# Two helices against glycerol dehydrogenase: what each edit teaches

The target is glycerol dehydrogenase from *Clostridium* sp., an enzyme that oxidizes glycerol; the sequence shown may be only one domain of it. The binder is a 65-residue minibinder.

Target sequence: MAGTSRPCSGSEHMISHSIDYILGGRAPHGIQVALGTIISLMLYKEDYSVIIDIYKRLEISLPKLTREEFLRVMDYAPETRKGRYTIFDTIDDKKVYEDIYEELSHMGIF

Starting binder: MKTFKEFAEKLLEAAEKVWEKQEKEYKKSGSESFKDEVAQELAEAISSVVGAFLFKKLKEIKEKQ

Predicted structure:
């Protein structure tokens, strides 16, 4: 039987939980998960532009993190689901987090 | 890849229609908190749909190792 992963608890939720733990929470749950979803698409190297456009059309205001805050959140996020295979297990070089921050900053999200 | 992009474009069309309908009802209600609550619910719903897609992607990545 194919294992049941928690369908609503992937990297997007891990990032939201990390924001709660590291930063004490920066937005309502759904908004933090929305930010985590954009970051997750970038980690998966999927096209995130359409989802950003959707959020803009819905007037969703994502929480702004500083570079230091973001890097701490991303560094901790894998600890929220230890023992499960996640996209974080595919990351060899944490420079990818710096690249993601720079892209989000260029887009005006941070 | 192309499948996700097509999926995301259909999501955009649906989200625009829902938002337009809710904006009309919001203006009738006069409540600012109603708008924020709808935005959060839509964001969460979109995240769930995208999350399901990414979960399938993760399984493919794991199987290709």
């Amino acid at each position: 039987m194919a294992g049941t992963s928690r369908p609503c608890s992937g990297s997007e939720h891990m990032i939201s939980h990390s924001i709660d733990y590291i930063l004490g929470g920066r937005a309502p749950h759904g908004i933090q998960v929305a930010l985590g979803t954009i970051i997750s698409l970038m980690l998966y190297k999927e096209d995130y532009s359409v989802i950003i456009d959707i959020y803009k059309r819905l007037e969703i205001s994502l929480p702004k993190l500083t570079r230091e805050e973001f890097l701490r959140v991303m560094d901790y996020a894998p600890e929220t689901r230890k023992g499960r295979y996640t996209i974080f297990d595919t990351i060899d070089d944490k420079k990818v987090y710096e690249d993601i921050y720079e892209e989000l900053s260029h887009m005006g999200i941070f | 890849m192309k499948t996700f992009k097509e999926f995301a474009e259909k999501l955009l069309e649906a989200a625009e229609k829902v938002w337009e309908k809710q904006e009309k009802e919001y203006k009738k209600s006069g409540s600012e908190s109603f708008k924020d609550e709808v935005a959060q619910e839509l964001a969460e719903a979109i995240s769930s749909v995208v999350g399901a897609f990414l979960f399938k992607k993760l399984k493919e990545i794991k199987e290709k190792q």

The site is built mostly from target helices. Its middle is greasy, with Leu41, Val50, Ile51, Ile54 and Leu58, and the tyrosines Tyr44, Tyr55 and Tyr85 lie around it. Charged target residues such as Glu46, Asp47, Arg57 and Glu59 sit among these surfaces.

The binder meets the site with two helices. From helix 1, Phe4, Ala8, Leu12 and Trp19 rest on the greasy surface, while Glu16 pairs with the target's Arg57. From helix 2, Val50, Leu54 and Leu58 cover the stretch from Thr37 to Ile87, and Lys35 and Lys57 form salt bridges with the target's Glu59 and Glu46.

Each effect reported here rests on how a structure prediction model scores the interface; the structures are computed too, and nothing has been measured. Each variant is compared with the current lead, which at first is the starting design.

## 1. Q40D

Q40D swaps a neutral side chain near the start of helix 2 for a shorter, charged one. The predicted effect is neutral, and the current lead stays as it is. Gln40 lies against the target's Pro28 and Ile31. Asp40 gives up that packing, and its side chain hydrogen-bonds to the target backbone at Gly30 and Ile31 instead. The likely reading is an even trade of packing for polar contact.

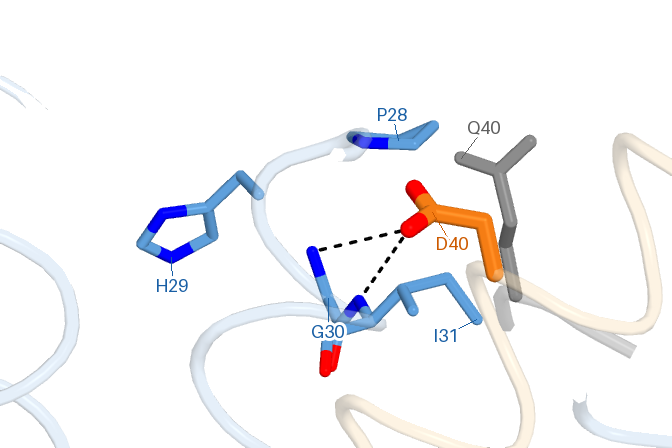
Q40D beside the target's Pro28, His29, Gly30 and Ile31, with the old side chain gray, the new one orange and the target's residues blue. Dashes in these pictures mark polar contacts in a single prediction; the text goes by what most predictions agree on, which may be fewer bonds.

## 2. F4Y + L42T + V50H

This variant adds polarity at three contact positions: Phe4 on helix 1, and Leu42 and Val50 on helix 2. It is predicted to bind more weakly and is not carried forward. Phe4 sits on the target's Leu41 and Ile51; Tyr4 keeps Leu41 but shifts from Ile51 toward the acidic pair Glu46 and Asp47. Thr42 still touches the target's Leu58, and His50 still touches Thr37, Leu41 and Ile51. Polar groups placed against greasy residues probably cost something, but the three edits can't be separated.

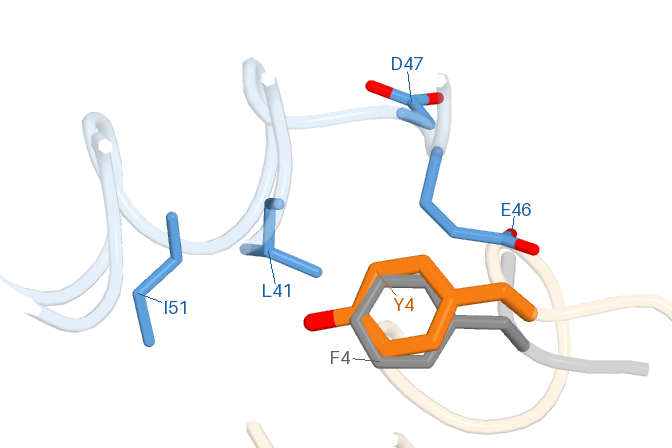
F4Y beside the target's Leu41, Glu46, Asp47 and Ile51.

## 3. S48D

S48D puts a negative charge on helix 2, where Ser48 has no steady contact with the target. The variant ranks level with the current lead, which is kept. Asp48 only grazes the target's Arg6. Opposite charges could attract here, but so slight a contact probably adds little.

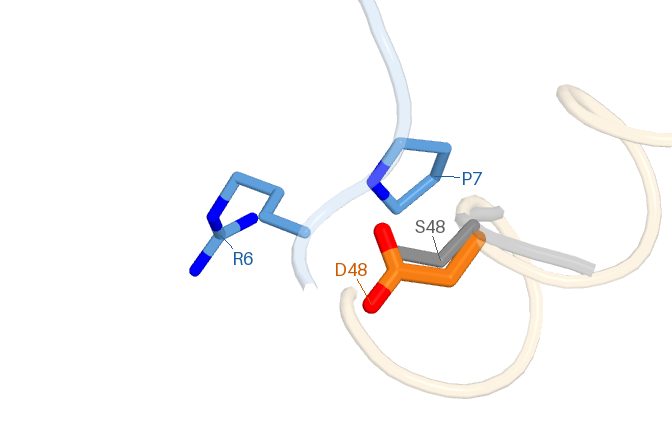
S48D beside the target's Arg6 and Pro7.

## 4. F53W

F53W enlarges an aromatic side chain on helix 2, at the edge of the interface. It outperforms the current lead in silico and becomes the new one. The contacts at the position don't explain the gain, since Phe53 and Trp53 both make only marginal contact with the target's Glu46. Elsewhere, the binder's Lys5 gains a salt bridge with the target's Asp47, and its Glu9 now rests on the target's Val50. Whether the tryptophan causes those changes is unclear.

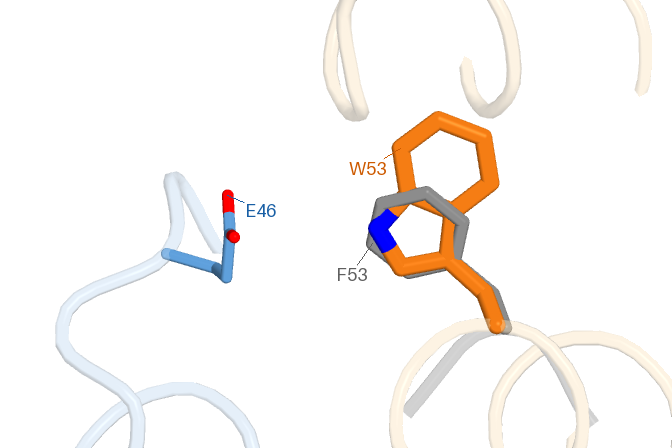
F53W beside the target's Glu46.

## 5. Q40D

Q40D returns, now alongside Trp53. Again there is no predicted change, and the current lead stands. Asp40 exchanges contact with the target's Pro28 and Ile31 for side-chain hydrogen bonds to the backbone of Gly30 and Ile31, as before. The even trade seems not to depend on residue 53.

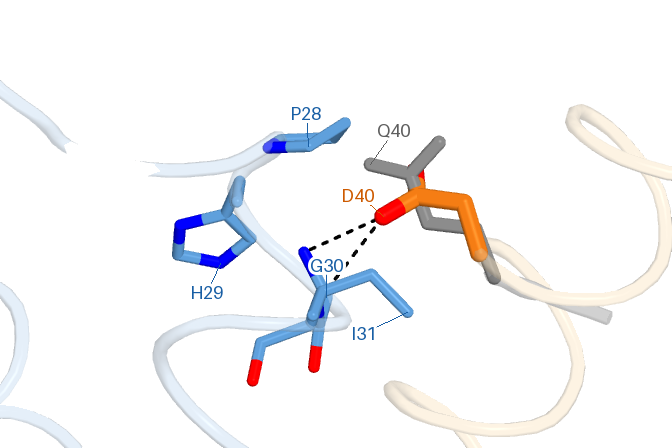
Q40D, with Trp53 in the binder, beside the target's Pro28, His29, Gly30 and Ile31.

## 6. L54M

L54M replaces a branched greasy side chain on helix 2 with a longer, more flexible one. In silico it matches the current lead, which is retained. Leu54 covers the target's Ser40, Leu41 and Tyr44. Met54 holds all three and also reaches Glu12, while its own backbone hydrogen-bonds to Tyr44. Against that, the binder's Ser47 loses a hydrogen bond to Tyr55, and its Val50 loses contact with Ile51. These gains and losses may cancel.

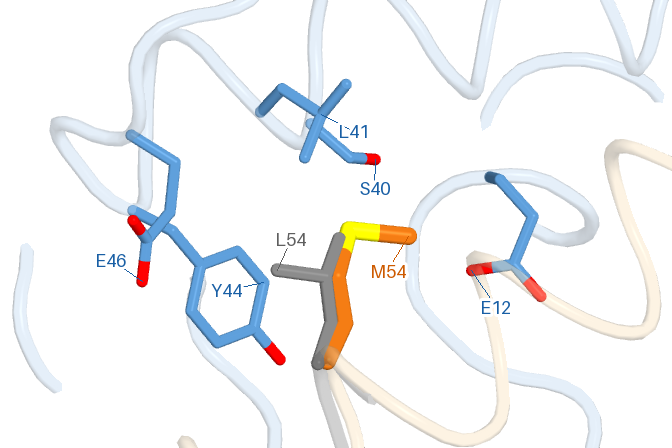
L54M beside the target's Glu12, Ser40, Leu41, Tyr44 and Glu46.

## 7. E16D + I46V + L54M

Two trims, E16D on helix 1 and I46V on helix 2, join L54M. The three together leave the predicted ranking about where it was, so the lead does not change. Asp16 keeps the salt bridge with the target's Arg57, and Val46 still touches Ile54 and Tyr55. Met54 adds Glu12 again, but the binder's Lys57 loses its salt bridge with the target's Glu46. The conservative edits keep charge and greasiness in place, which fits the flat result.

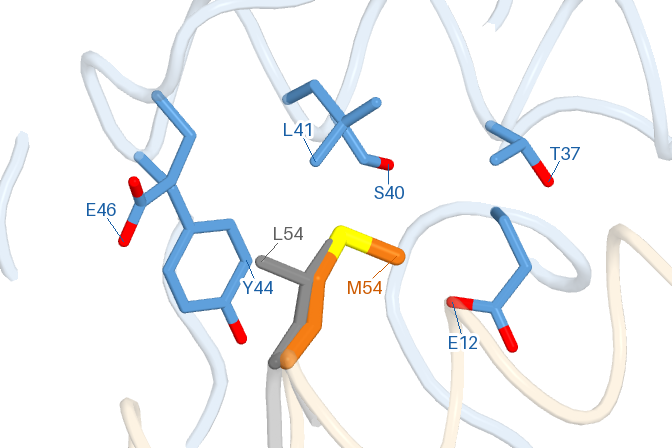
L54M, made with E16D and I46V, beside the target's Glu12, Thr37, Ser40, Leu41, Tyr44 and Glu46.

## 8. L12N + W19L + A39P

This variant edits two helix 1 contacts, Leu12 and Trp19, and places a proline at position 39 of helix 2. It is predicted to do neither better nor worse, and it is set aside. Asn12 keeps contact with the target's Val50 and Ile54 and hydrogen-bonds to Arg57. Leu19 still covers Leu58 but no longer reaches Arg57, and Pro39 makes the same marginal contact as Ala39. Position 12 apparently accepts a polar side chain, though the other edits could mask a cost.

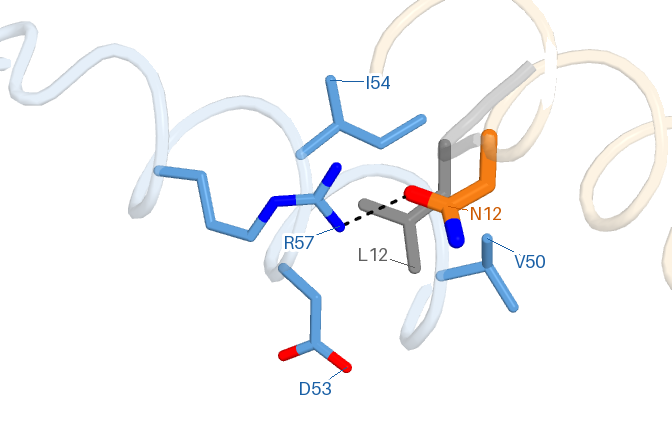
L12N beside the target's Val50, Asp53, Ile54 and Arg57.

## 9. K62R

K62R keeps the positive charge near the end of helix 2 but changes the group that carries it. The predicted difference is negligible, and the current lead remains. Lysine and arginine both lie against the target's Tyr85. With the charge and that contact preserved, a flat result is unsurprising.

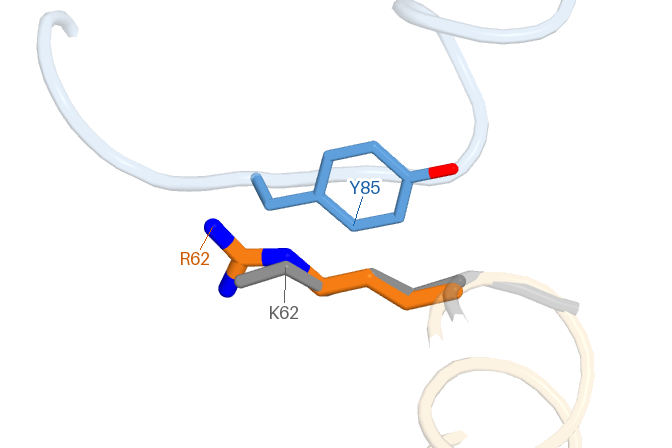
K62R beside the target's Tyr85.

## 10. L12K + W19Y + L54M

Here Leu12 becomes a lysine and Trp19 a tyrosine, both on helix 1, with L54M on helix 2. The variant ranks higher than the current lead and replaces it. Lys12 still lies along the target's Val50 and Ile54, and Tyr19 keeps Leu58 while adding a hydrogen bond to Glu59. Met54 makes the same contacts as in its earlier appearances. Lysine's long carbon chain may let it cover greasy residues while its charge stays near the edge. L54M changed nothing on its own earlier, which points toward the helix 1 edits without proving it.

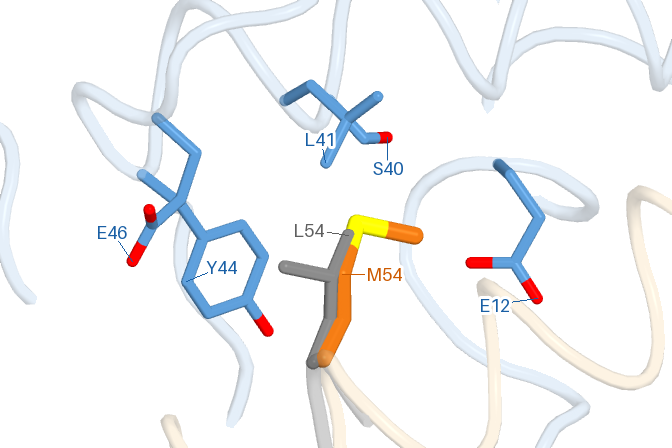
L54M, made with L12K and W19Y, beside the target's Glu12, Ser40, Leu41, Tyr44 and Glu46.

## 11. E16F + A39V + K62R

E16F puts an aromatic ring where helix 1 had a charge, A39V adds bulk on helix 2, and K62R returns. A further predicted gain follows, and this variant is the new current lead. Glu16 touches only the target's Arg57; Phe16 spreads over Ile54, Arg57 and Leu58. Val39 now makes firm contact with Ile60, and Arg62 stays on Tyr85. Tyr19 loses its hydrogen bond to Glu59, so that bond isn't needed for the gain. Added greasy contact is the likely reason, though E16F and A39V are not tested apart.

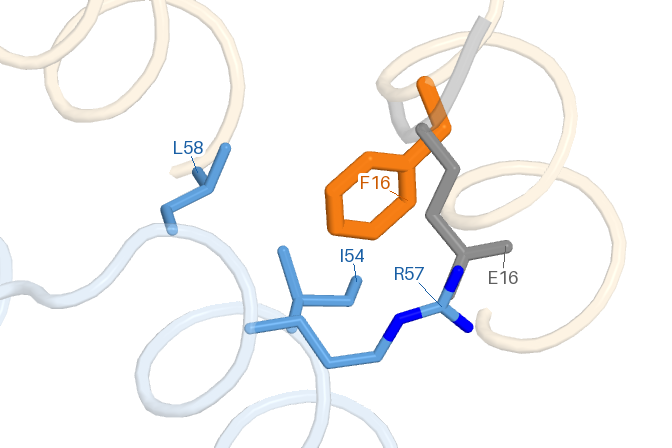
E16F beside the target's Ile54, Arg57 and Leu58.

## 12. L11V + Q40D + I46V

L11V trims helix 1, while Q40D and I46V revisit helix 2. The variant is predicted to perform on a par with the current lead, which is kept. Val11, like Leu11, has only a marginal contact. Asp40 makes its usual switch to the target backbone at Gly30 and Ile31, and Val46 settles on Ile54 and Tyr55. These small changes seem to balance out.

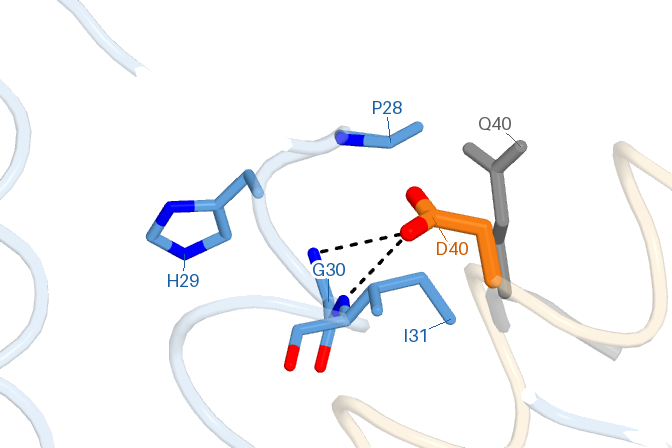
Q40D, made with L11V and I46V, beside the target's Pro28, His29, Gly30 and Ile31.

## 13. A8E + A43P + R62A

A8E brings a charge to helix 1, A43P a proline to helix 2, and R62A removes a long side chain. The predicted loss is large, and the current lead is untouched. Glu8 still touches the target's Val50 but sits near Asp47, which is also negative. Pro43 rests on Gly30 and Ala34, and Ala62 still meets Tyr85. Most strikingly, the binder's Phe4 loses Leu41, Glu46 and Ile51. Repulsion between Glu8 and the target's Asp47 may contribute, but no single edit can be blamed.

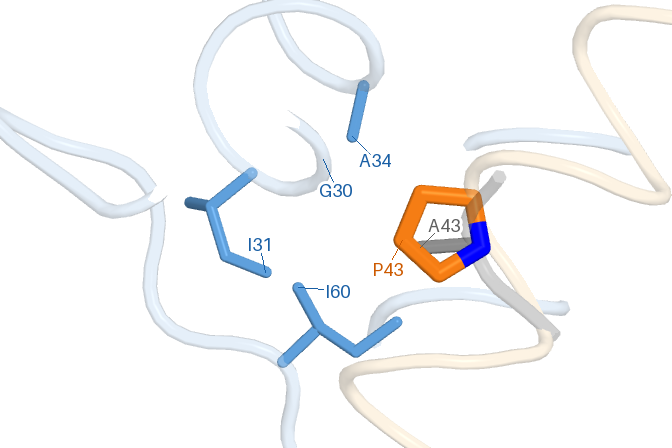
A43P beside the target's Gly30, Ile31, Ala34 and Ile60.

## 14. E9T + K12Y + L58E

Two helix 1 edits, E9T and K12Y, accompany L58E, which puts a charge in a greasy part of helix 2. The variant falls far below the current lead in silico and is dropped. Leu58 covers the target's Tyr44, Tyr85, Thr86 and Ile87; Glu58 keeps only Tyr44, with a hydrogen bond. Thr9 loses contact with Val50, and Tyr12 loses both Val50 and lysine's salt bridge with Asp53. Phe16 also comes away from Ile54, Arg57 and Leu58. A charged group is a poor substitute for leucine's greasy packing, a plausible but unisolated cause.

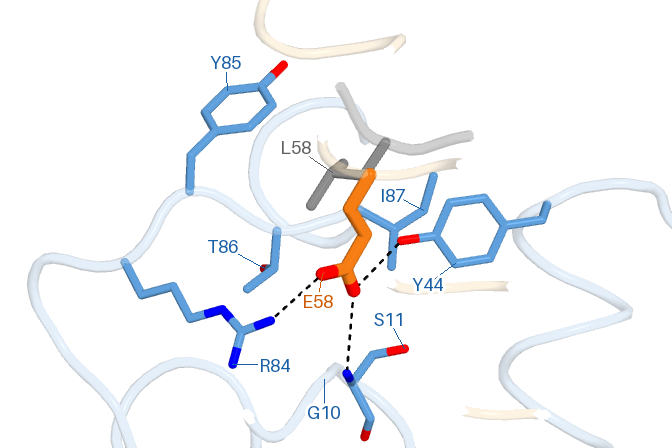
L58E beside the target's Gly10, Ser11, Tyr44, Arg84, Tyr85, Thr86 and Ile87.

## 15. S48D

S48D is tried again on helix 2 of the improved binder. It neither gains nor loses noticeably in the predictions, and the current lead holds. Ser48 brushes the target's Cys8, and Asp48 brushes His13 instead. Both contacts are probably too slight to matter.

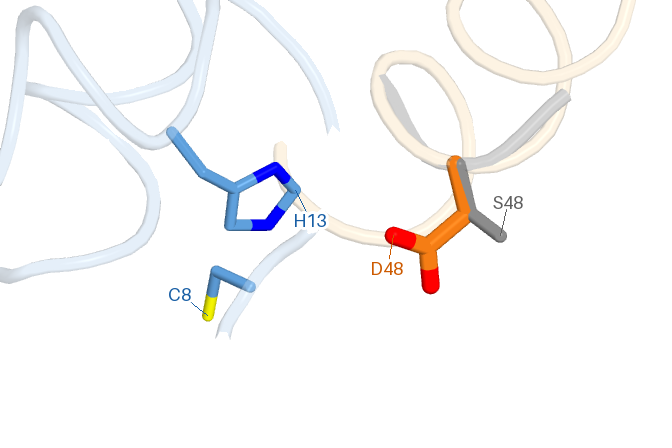
S48D in the later binder, beside the target's Cys8 and His13.

## 16. Q40D

Q40D is tested alone once more. The predicted effect is again close to nil, so Gln40 stays. Packing on the target's Pro28 and Ile31 gives way to side-chain hydrogen bonds with the backbone of Gly30 and Ile31. Both chemistries appear to serve this spot equally well.

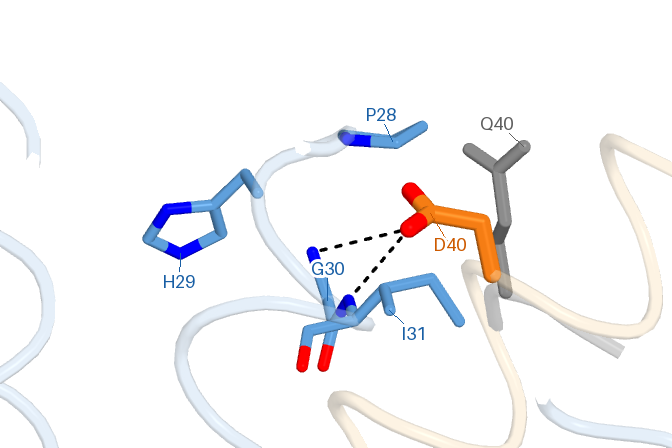
Q40D in the later binder, beside the target's Pro28, His29, Gly30 and Ile31.

## 17. F4Y + A43L + S47D

F4Y returns on helix 1, with A43L adding bulk and S47D adding charge on helix 2. The variant underperforms in silico, and the current lead is kept. Phe4 touches the target's Leu41, Glu46, Asp47 and Ile51; Tyr4 keeps only Asp47, with a side-chain hydrogen bond to its backbone. Leu43 merely grazes Gly30. The binder's new Asp47 trades a hydrogen bond to Thr37 for a salt bridge with Arg6, but lies near the negative Glu12. Lost greasy contact at position 4 is one likely cost, though the edits came together.

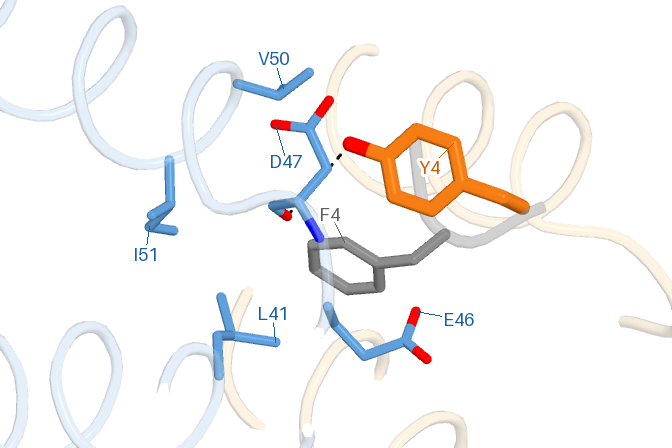
F4Y beside the target's Leu41, Glu46, Asp47, Val50 and Ile51.

## The final design

The overall best is the variant from trial 11. It carries L12K, E16F, W19Y, A39V, F53W, L54M and K62R, and is predicted to bind far more tightly than the starting design.

Final binder: MKTFKEFAEKLKEAAFKVYEKQEKEYKKSGSESFKDEVVQELAEAISSVVGAWMFKKLKEIREKQ

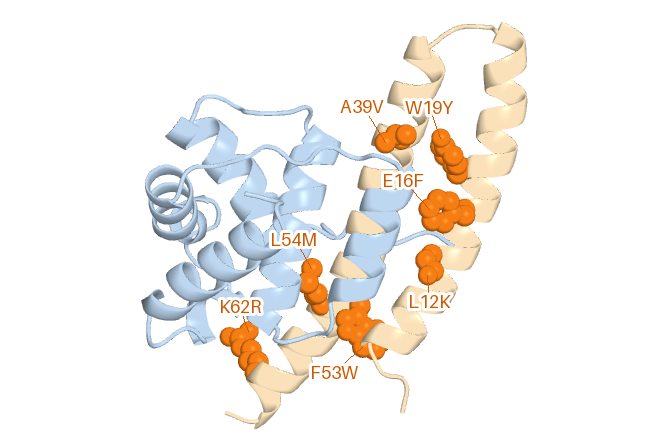
The whole final complex, with the target pale blue, the binder pale orange, and the side chains that differ from the start shown as orange spheres.

## What this target wants from a binder

The predictions favor a greasy core with charge at its edges. On helix 1, phenylalanine suits position 4, against the target's Leu41 and Ile51; both variants with tyrosine there rank lower, though always with other edits. Position 16 seems to welcome an aromatic ring over Ile54 and Leu58. Position 12 favors lysine, which lies across Val50 and Ile54 and, in the final model, pairs with Asp53. Tyrosine at 19 belongs to a winning combination.

On helix 2, position 58 calls for a greasy side chain against Tyr44, Tyr85 and Ile87, and position 54 accepts leucine or methionine over Leu41 and Tyr44. Valine at 39 may help by meeting Ile60. Tryptophan at 53 is the one gain seen from a single edit, although its contacts don't explain it.

Some positions are forgiving: 40 takes glutamine or aspartate, 48 serine or aspartate, and 62 lysine or arginine.

The predictions advise against acidic side chains in greasy contacts or near the target's own acids, Glu12 and Asp47. They also suggest leaving the small alanine at 43, since both variants that replace it lose ground, though neither isolates that edit.